The target is a lipoprotein SmpA/OmlA domain-containing protein from Cytophagales, possibly a single domain of it.

Target sequence: MRFLYVLLAAALVSGCSPAPDQFGKLNLKKWRGDRGGCTGVRRTLEPDFRAEIQNLKGKTANTIGELLGRPDVNQIADRNQKFYVYFLEKGPHCDQPGGKSMSRSVAIRMSAIGLATEITFQNGIP

Starting minibinder sequence: NIIIIKIIKKKIYLKIIKKLIEIIKILKENIEKQIEENGGDEKIREKRRQFEEMLEDTERDEERVEENGEADPKYILKFMRSIIELANQ

The predicted pose of the binder on its target:
Amino acid sequence: MRFLYVLLAAALVSGCSPAPDQFGKLNLKKWRGDRGGCTGVRRTLEPDFRAEIQNLKGKTANTIGELLGRPDVNQIADRNQKFYVYFLEKGPHCDQPGGKSMSRSVAIRMSAIGLATEITFQNGIP
Amino acid sequence: NIIIIKIIKKKIYLKIIKKLIEIIKILKENIEKQIEENGGDEKIREKRRQFEEMLEDTERDEERVEENGEADPKYILKFMRSIIELANQ
Repeated sequence: MRFLYVLLAAALVSGCSPAPDQFGKLNLKKWRGDRGGCTGVRRTLEPDFRAEIQNLKGKTANTIGELLGRPDVNQIADRNQKFYVYFLEKGPHCDQPGGKSMSRSVAIRMSAIGLATEITFQNGIP
Repeated sequence: NIIIIKIIKKKIYLKIIKKLIEIIKILKENIEKQIEENGGDEKIREKRRQFEEMLEDTERDEERVEENGEADPKYILKFMRSIIELANQ
């Protein structure tokens, strides 16, 4: 009976991993902690984010969300293109949900099968 | 045996993707034929561009999955729905 509990516990532990604190050069804890870029921390992390762009491509939307946190905008754009948008800077989006923001952002386009395929920096939403 | 299961799931996933690529090619070809036979307005030409973009993305995704991309079956169903929705526009 004790041996069975150990096997069950091992299976549960291997299936429940906490979100990582680091992704290459990018500090994920600091990134996730600055929702909407509203405290200025994400702006300071931009060079580290850029260093990891190629390592983010090919990951599922779920994995992107686990790494980077819930996107500030989860948009289905024209032609059913799906974007996860993360603002890097403070803007109207910090005070008014749904308000248009032209703050600096990074957009991650998901392919039709849900893989991150393009990552672009711009102002606002694509 | 976890490794063997992952290889089998990936192989099945890739087979499904390859079949969906062929379906998209057929749909795009039918639209191109319609444009040539009946002329194309902006709506039909945009539909062709959307299928062309979908095909390019999917072929790139197939390559990524073969190399080391993730293979999540729930996105296959979403993808099939997207193909049908575009075809019916």

All structures and effects on binding described here came from computational prediction, not from laboratory measurement.

## Step 1: R64L

For the binder carrying R64L, predicted association with the target was favored over the starting design. On the binder's second helix, R64 had hydrogen-bonded to and rested against target T117. The leucine lay against target G58 and L115 instead, a surface that probably suited a nonpolar side chain. The pose also shifted: binder E70 gained a salt bridge to target K59 while loosening its hold on T60, and binder I76 reached target I113. This design became the current lead.

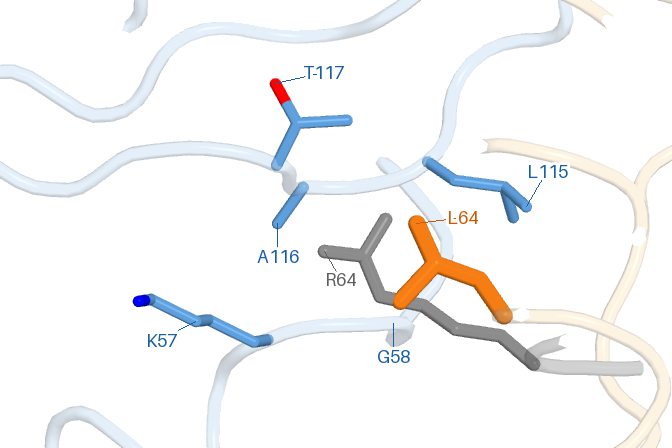
R64L near target G58, L115 and T117, with the old side chain in gray, the new one in orange and target residues in blue. In every panel, a dashed line is a polar contact in that particular model; the text follows the consensus of the predictions, so the two can differ.

## Step 2: E53N

E53N on the binder sent predicted binding down against the current lead. E53, on the second helix, had formed a salt bridge with target R79, which the neutral asparagine only grazed. The pose moved, and binder E70 traded its salt bridge with target K59 for contacts with G58 and T60. Losing the charge pairs was the likely cost, and the edit was dropped.

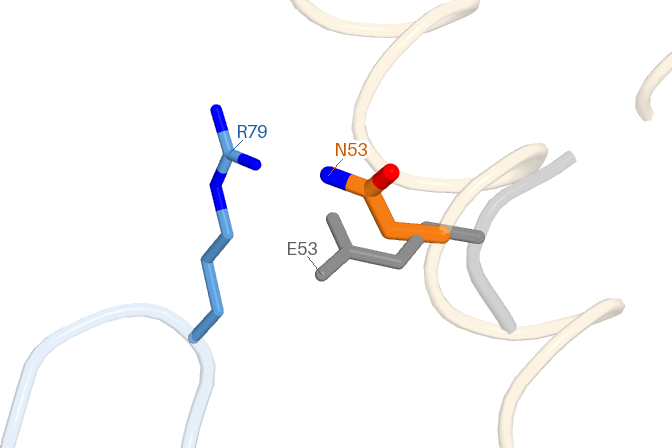
E53N beside target R79.

## Step 3: E53I/A71L/I76Y

Under E53I/A71L/I76Y, predicted affinity went down. Binder I53 still touched target R79 but could not pair with its charge. L71, in the loop after the second helix, reached target I113, while Y76 on the third helix largely gave up the isoleucine's contact with that residue. Binder E70 also lost its hydrogen bond to target T63. The missing salt bridge echoed step 2, though no single edit could be blamed. None was kept.

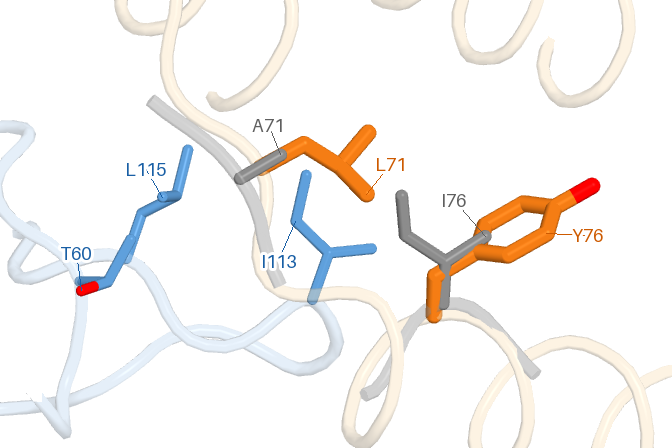
A71L and I76Y near target T60, I113 and L115.

## Step 4: K10I/Q50F/E53D

With K10I/Q50F/E53D, modelled association was favored over the current lead. Binder positions 10 and 50, on the first and second helices, had no stable target contact before or after. D53 kept the salt bridge to target R79 with a shorter side chain. Elsewhere, binder R60 gained a salt bridge to target E118, and binder E70 recovered its hydrogen bond to target T60. These may have helped, but the edits' shares could not be separated. All three were carried forward.

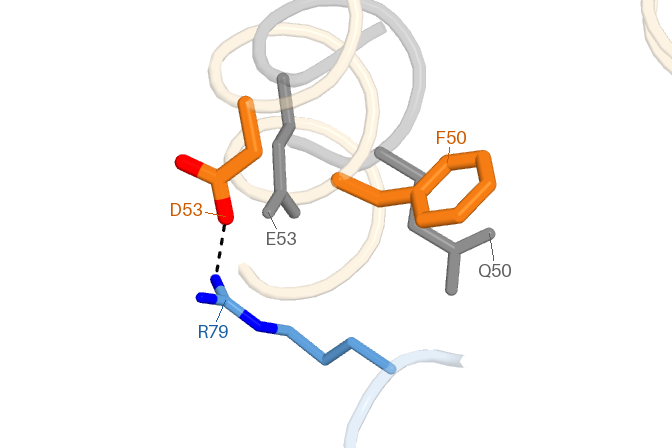
E53D and Q50F with target R79.

## Step 5: F79Y

F79Y left predicted binding about flat. On the binder's third helix, tyrosine covered target A112 and I113 as phenylalanine had, although binder E70 lost a hydrogen bond to target T60. The ring seemed to do the work, with the hydroxyl adding no evident benefit. The current lead kept F79.

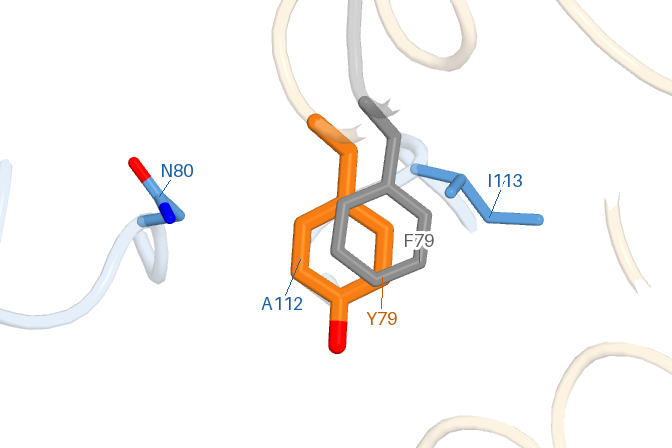
F79Y against target A112 and I113.

## Step 6: E70D/A71M/Y75F

Under E70D/A71M/Y75F, predicted affinity fell sharply. The variant could not be placed reliably on the target, so only the old contacts offered clues. Binder E70 had hydrogen-bonded to target T63 and to both the side chain and backbone of T60. Binder A71 had made little contact, and Y75 on the third helix had lain against target I113 and G114. Aspartate may have been too short for the loop's hydrogen bonds, but the other edits could also have contributed. The set was discarded.

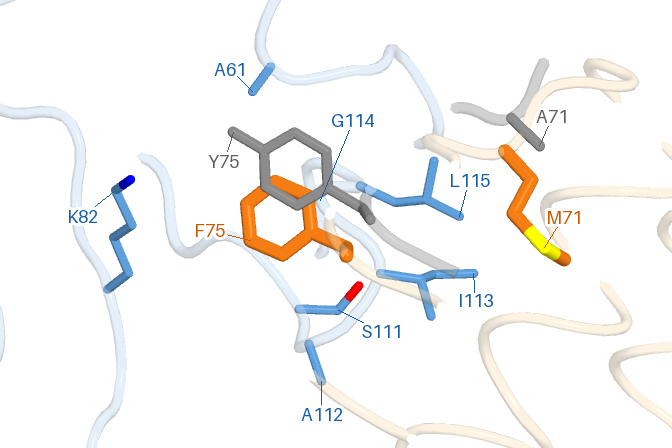
Y75F and A71M near target I113, G114 and L115, with the variant laid onto the earlier design's pose.

## Step 7: D61M/L64Q/N68L

For the binder carrying D61M/L64Q/N68L, predicted association was strongly disfavored, and the docking was uncertain. All three positions lay on the second helix. D61 had hydrogen-bonded to target S111 while nestling against I113 and L115, L64 had contacted target G58 and T117, and N68 had only brushed target K57 and G58. Methionine could not replace the carboxylate's hydrogen bond, and glutamine made position 64 polar, so either might have hurt. The current lead stood.

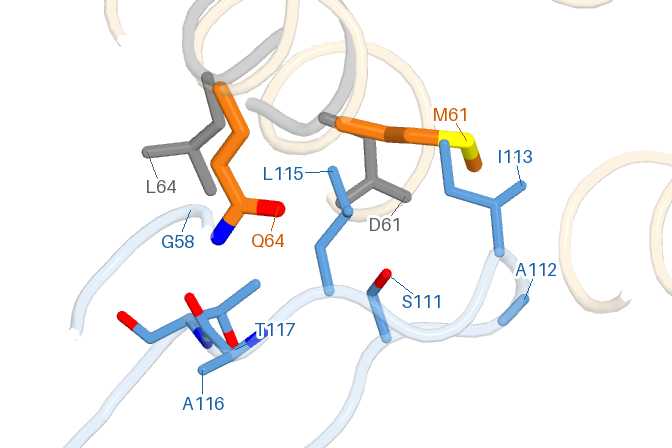
L64Q and D61M near target G58, S111, I113, L115 and T117, overlaid on the earlier design's pose.

## Step 8: D53F/D57A/E70M

D53F/D57A/E70M took predicted binding far below the current lead and left no dependable model of the complex. The edits removed three binder carboxylates: D53 had paired with target R79, D57 on the same helix with target R109, and E70 had hydrogen-bonded to target T60 and T63. Nonpolar replacements could supply none of these interactions, which plausibly explained the drop. They were not retained.

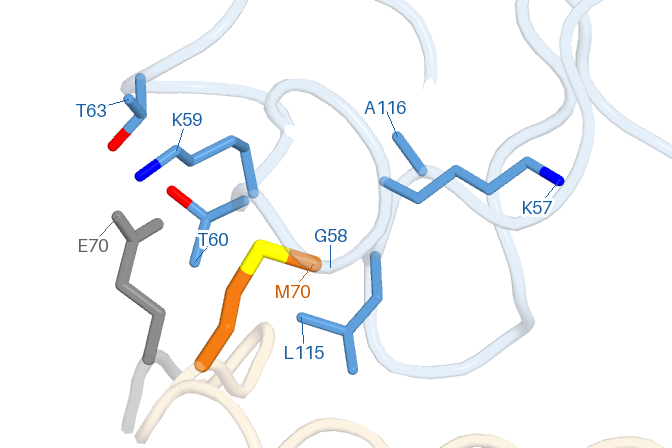
E70M near target K59, T60 and T63, superimposed on the earlier design's pose.

## Step 9: L64I

Under L64I, computed affinity dropped steeply. The binder's leucine had touched target G58 and T117, whereas isoleucine touched G58 and L115. That swap alone explained little, since leucine had made the same contacts in step 1. More tellingly, binder E70 lost its contact with target K59 and its hydrogen bonds to T60. Isoleucine branches close to the backbone and may have seated the helix differently, disturbing the neighboring loop. L64 stayed.

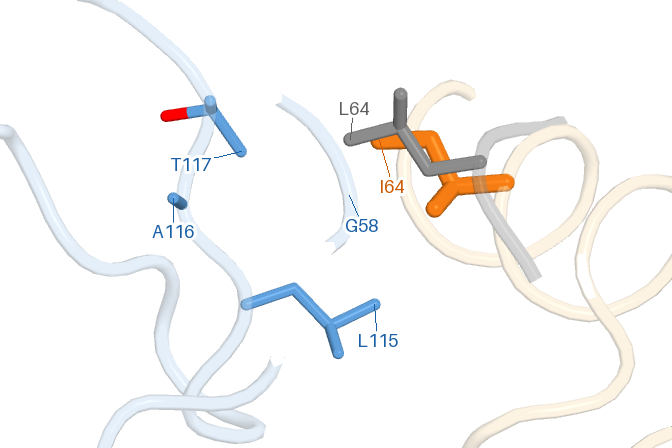
L64I near target G58, L115 and T117.

## Step 10: D57N/I76L/F79W

With D57N/I76L/F79W, predicted association was heavily disfavored, and no trustworthy binding arrangement emerged. D57N removed the binder charge that had paired with target R109. Binder I76 and F79 had both met target I113, with F79 also covering A112, and a reshaped aliphatic chain beside a larger ring may have fitted poorly there. The causes could not be untangled, and the edits were set aside.

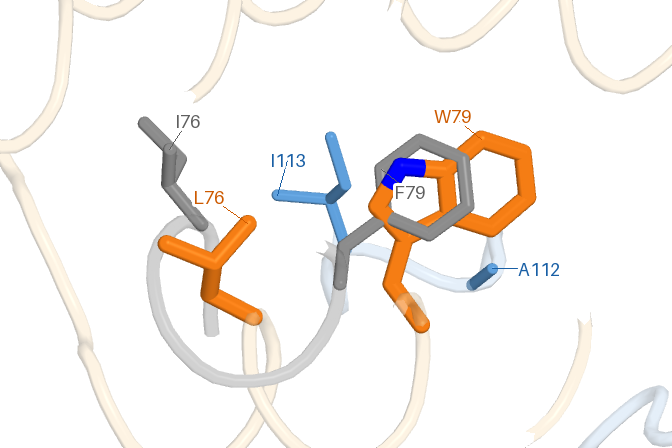
F79W and I76L beside target A112 and I113.

## Step 11: L64F/N68R/A71V

L64F/N68R/A71V moved predicted binding up from the current lead. Binder F64 kept the contacts with target G58 and T117 and added K57. Where binder N68 had scarcely reached the target, arginine lay along G58 and hydrogen-bonded to the backbone of Q54 and K57. Binder V71 stayed peripheral, and E70 lost some contact with target T60.

Glycine leaves the backbone exposed, which may have suited a flat ring, and arginine has the length and hydrogen-bond donors to engage backbone carbonyls. Neither edit was tested alone. The triple variant became the current lead.

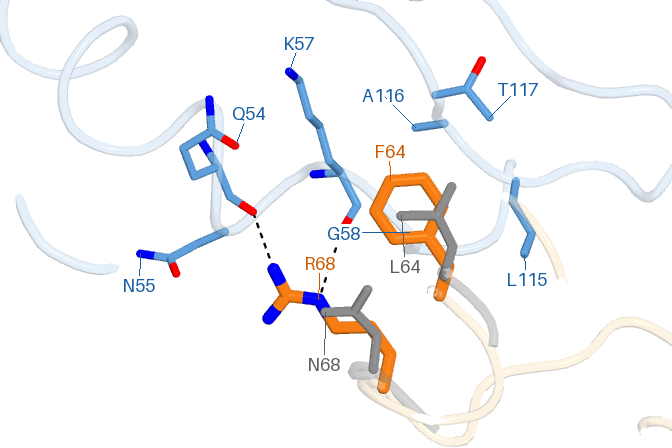
L64F and N68R near target Q54, K57, G58 and T117.

## Step 12: E46D/E70D/D72E

Under E46D/E70D/D72E, predicted affinity went far down, and the binder's placement became unreliable. Binder E46 on the second helix had no lasting target contact, and D72 in the loop had only skimmed target T60 and I113. Binder E70, however, had formed a salt bridge with target K59 and hydrogen bonds to T63 and the T60 backbone. Every charge was conserved, so side-chain length was the suspect, particularly at position 70, as in step 6. Nothing was carried forward.

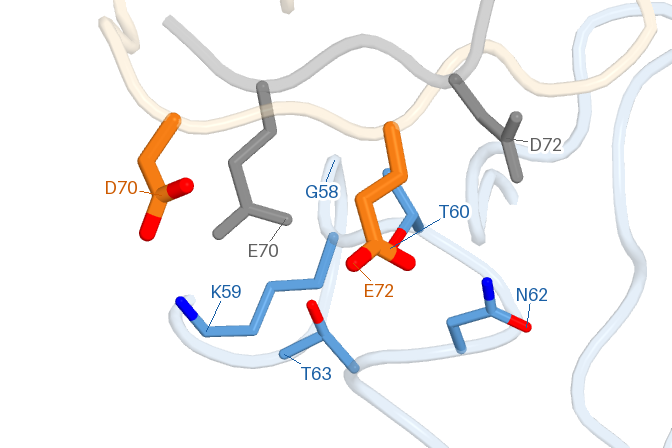
D72E and E70D near target K59, T60 and T63, laid onto the earlier design's pose.

## Step 13: F64Y/V71P/A87I

For the binder carrying F64Y/V71P/A87I, modelled association was strongly disfavored, with no well-defined position on the target. Binder F64 had sat against target K57, G58 and T117, where an added hydroxyl might not have fitted. V71 had hardly touched the target, but proline could have distorted the loop holding E70. A87, on the third helix, had made no consistent contact. Both explanations remained guesses, and the current lead was unchanged.

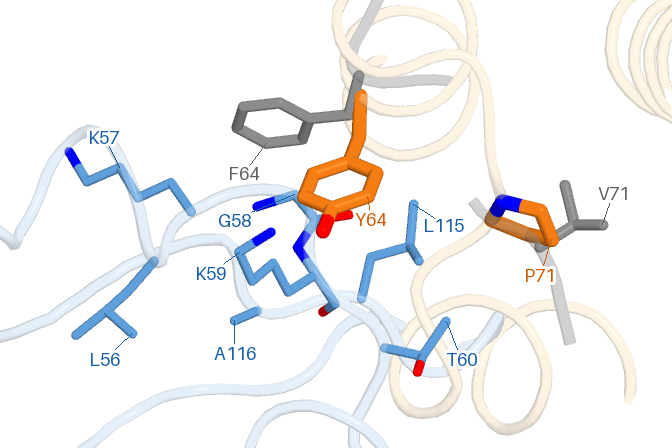
F64Y and V71P near target K57, G58, K59 and T60, overlaid on the earlier design's pose.

## Step 14: Y75Q

Y75Q on the binder raised predicted binding above the current lead. Glutamine rested against target I113 and G114 just as tyrosine had, and binder E70 gained close contact with target T63. Position 75 therefore did not seem to need a ring. The slimmer side chain may have let the nearby loop settle, though the contacts explained the gain only partly. The edit was kept.

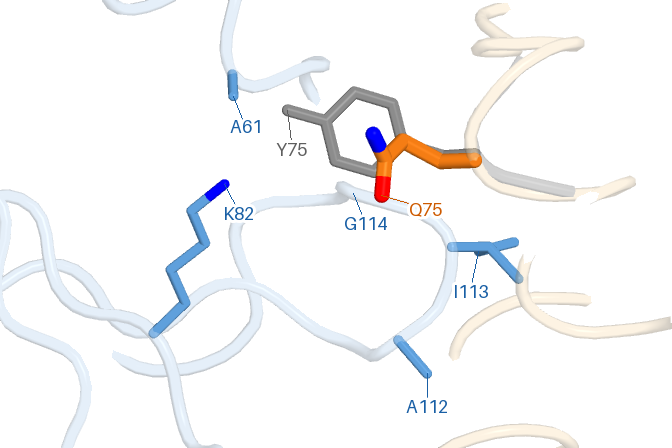
Y75Q beside target I113 and G114.

## Step 15: F79M

Under F79M, expected affinity fell a long way. The binder's methionine still touched target A112 but no longer I113, and binder R68 lost its contact with target G58. Given that tyrosine had been tolerated in step 5, a six-membered ring appeared to span A112 and I113 better than a flexible chain. F79 was retained.

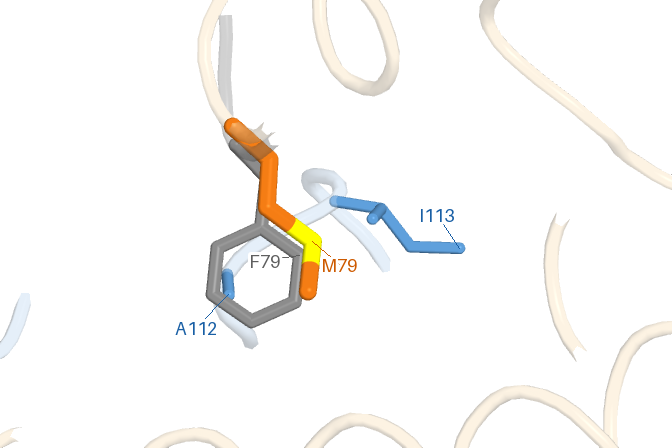
F79M beside target A112 and I113.

## Step 16: I17F/F64W/V65Y

With I17F/F64W/V65Y, predicted association was far less favorable than for the current lead, and the complex could not be modelled with confidence. Binder I17, on the first helix, had contacted target I113. Binder F64 had met target K57, G58 and T117, and V65 had lightly touched target L115. All three replacements were bulkier, so crowding was plausible, though it could not be assigned to one site. The edits were dropped.

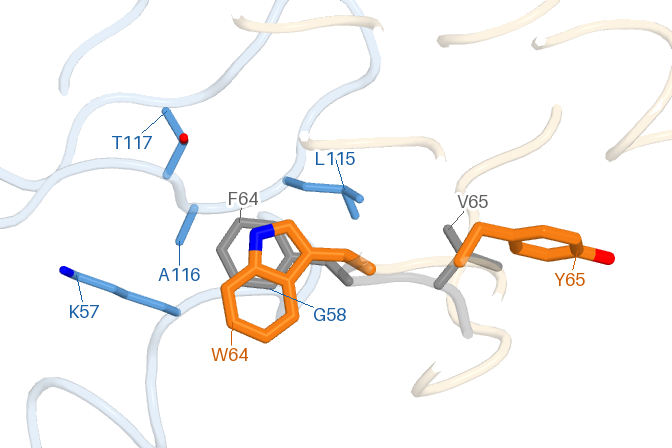
F64W and V65Y near target K57, G58, L115 and T117.

## What the predictions favor

The best design was the one from step 14, carrying K10I/Q50F/E53D/R64F/N68R/A71V/Y75Q. It was predicted to bind far better than the start, with a confidently modelled interface.

Final sequence: NIIIIKIIKIKIYLKIIKKLIEIIKILKENIEKQIEENGGDEKIREKRRFFEDMLEDTERDEEFVEERGEVDPKQILKFMRSIIELANQ

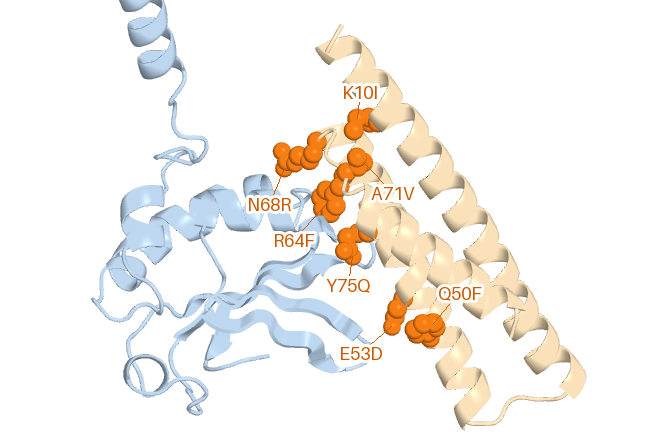
The final complex, with the target in pale blue, the binder in pale orange and side chains that differ from the start as orange spheres.

The predictions favored a binder that surrounded target I113, using I17, D61, Q75, I76 and F79. Position 79 did best with phenylalanine or tyrosine, while glutamine outperformed tyrosine at 75. Over target G58, the favored pairing was phenylalanine at binder position 64 and arginine at 68, the latter bonding to the target backbone.

Around these contacts, the models favored matched charges and hydrogen bonds: binder D53 with target R79, D57 with R109, R60 with E118, and D61 with S111. In the binder's loop, they favored a full-length glutamate at 70 to engage target K59, T60 and T63.

The clearest things to avoid, each tested alone, were asparagine at binder position 53, isoleucine at 64 and methionine at 79. Neutralizing D57 or D61, shortening or neutralizing E70, and enlarging F64 or F79 to tryptophan also accompanied large predicted losses, but only in combination with other edits, so those warnings were less certain.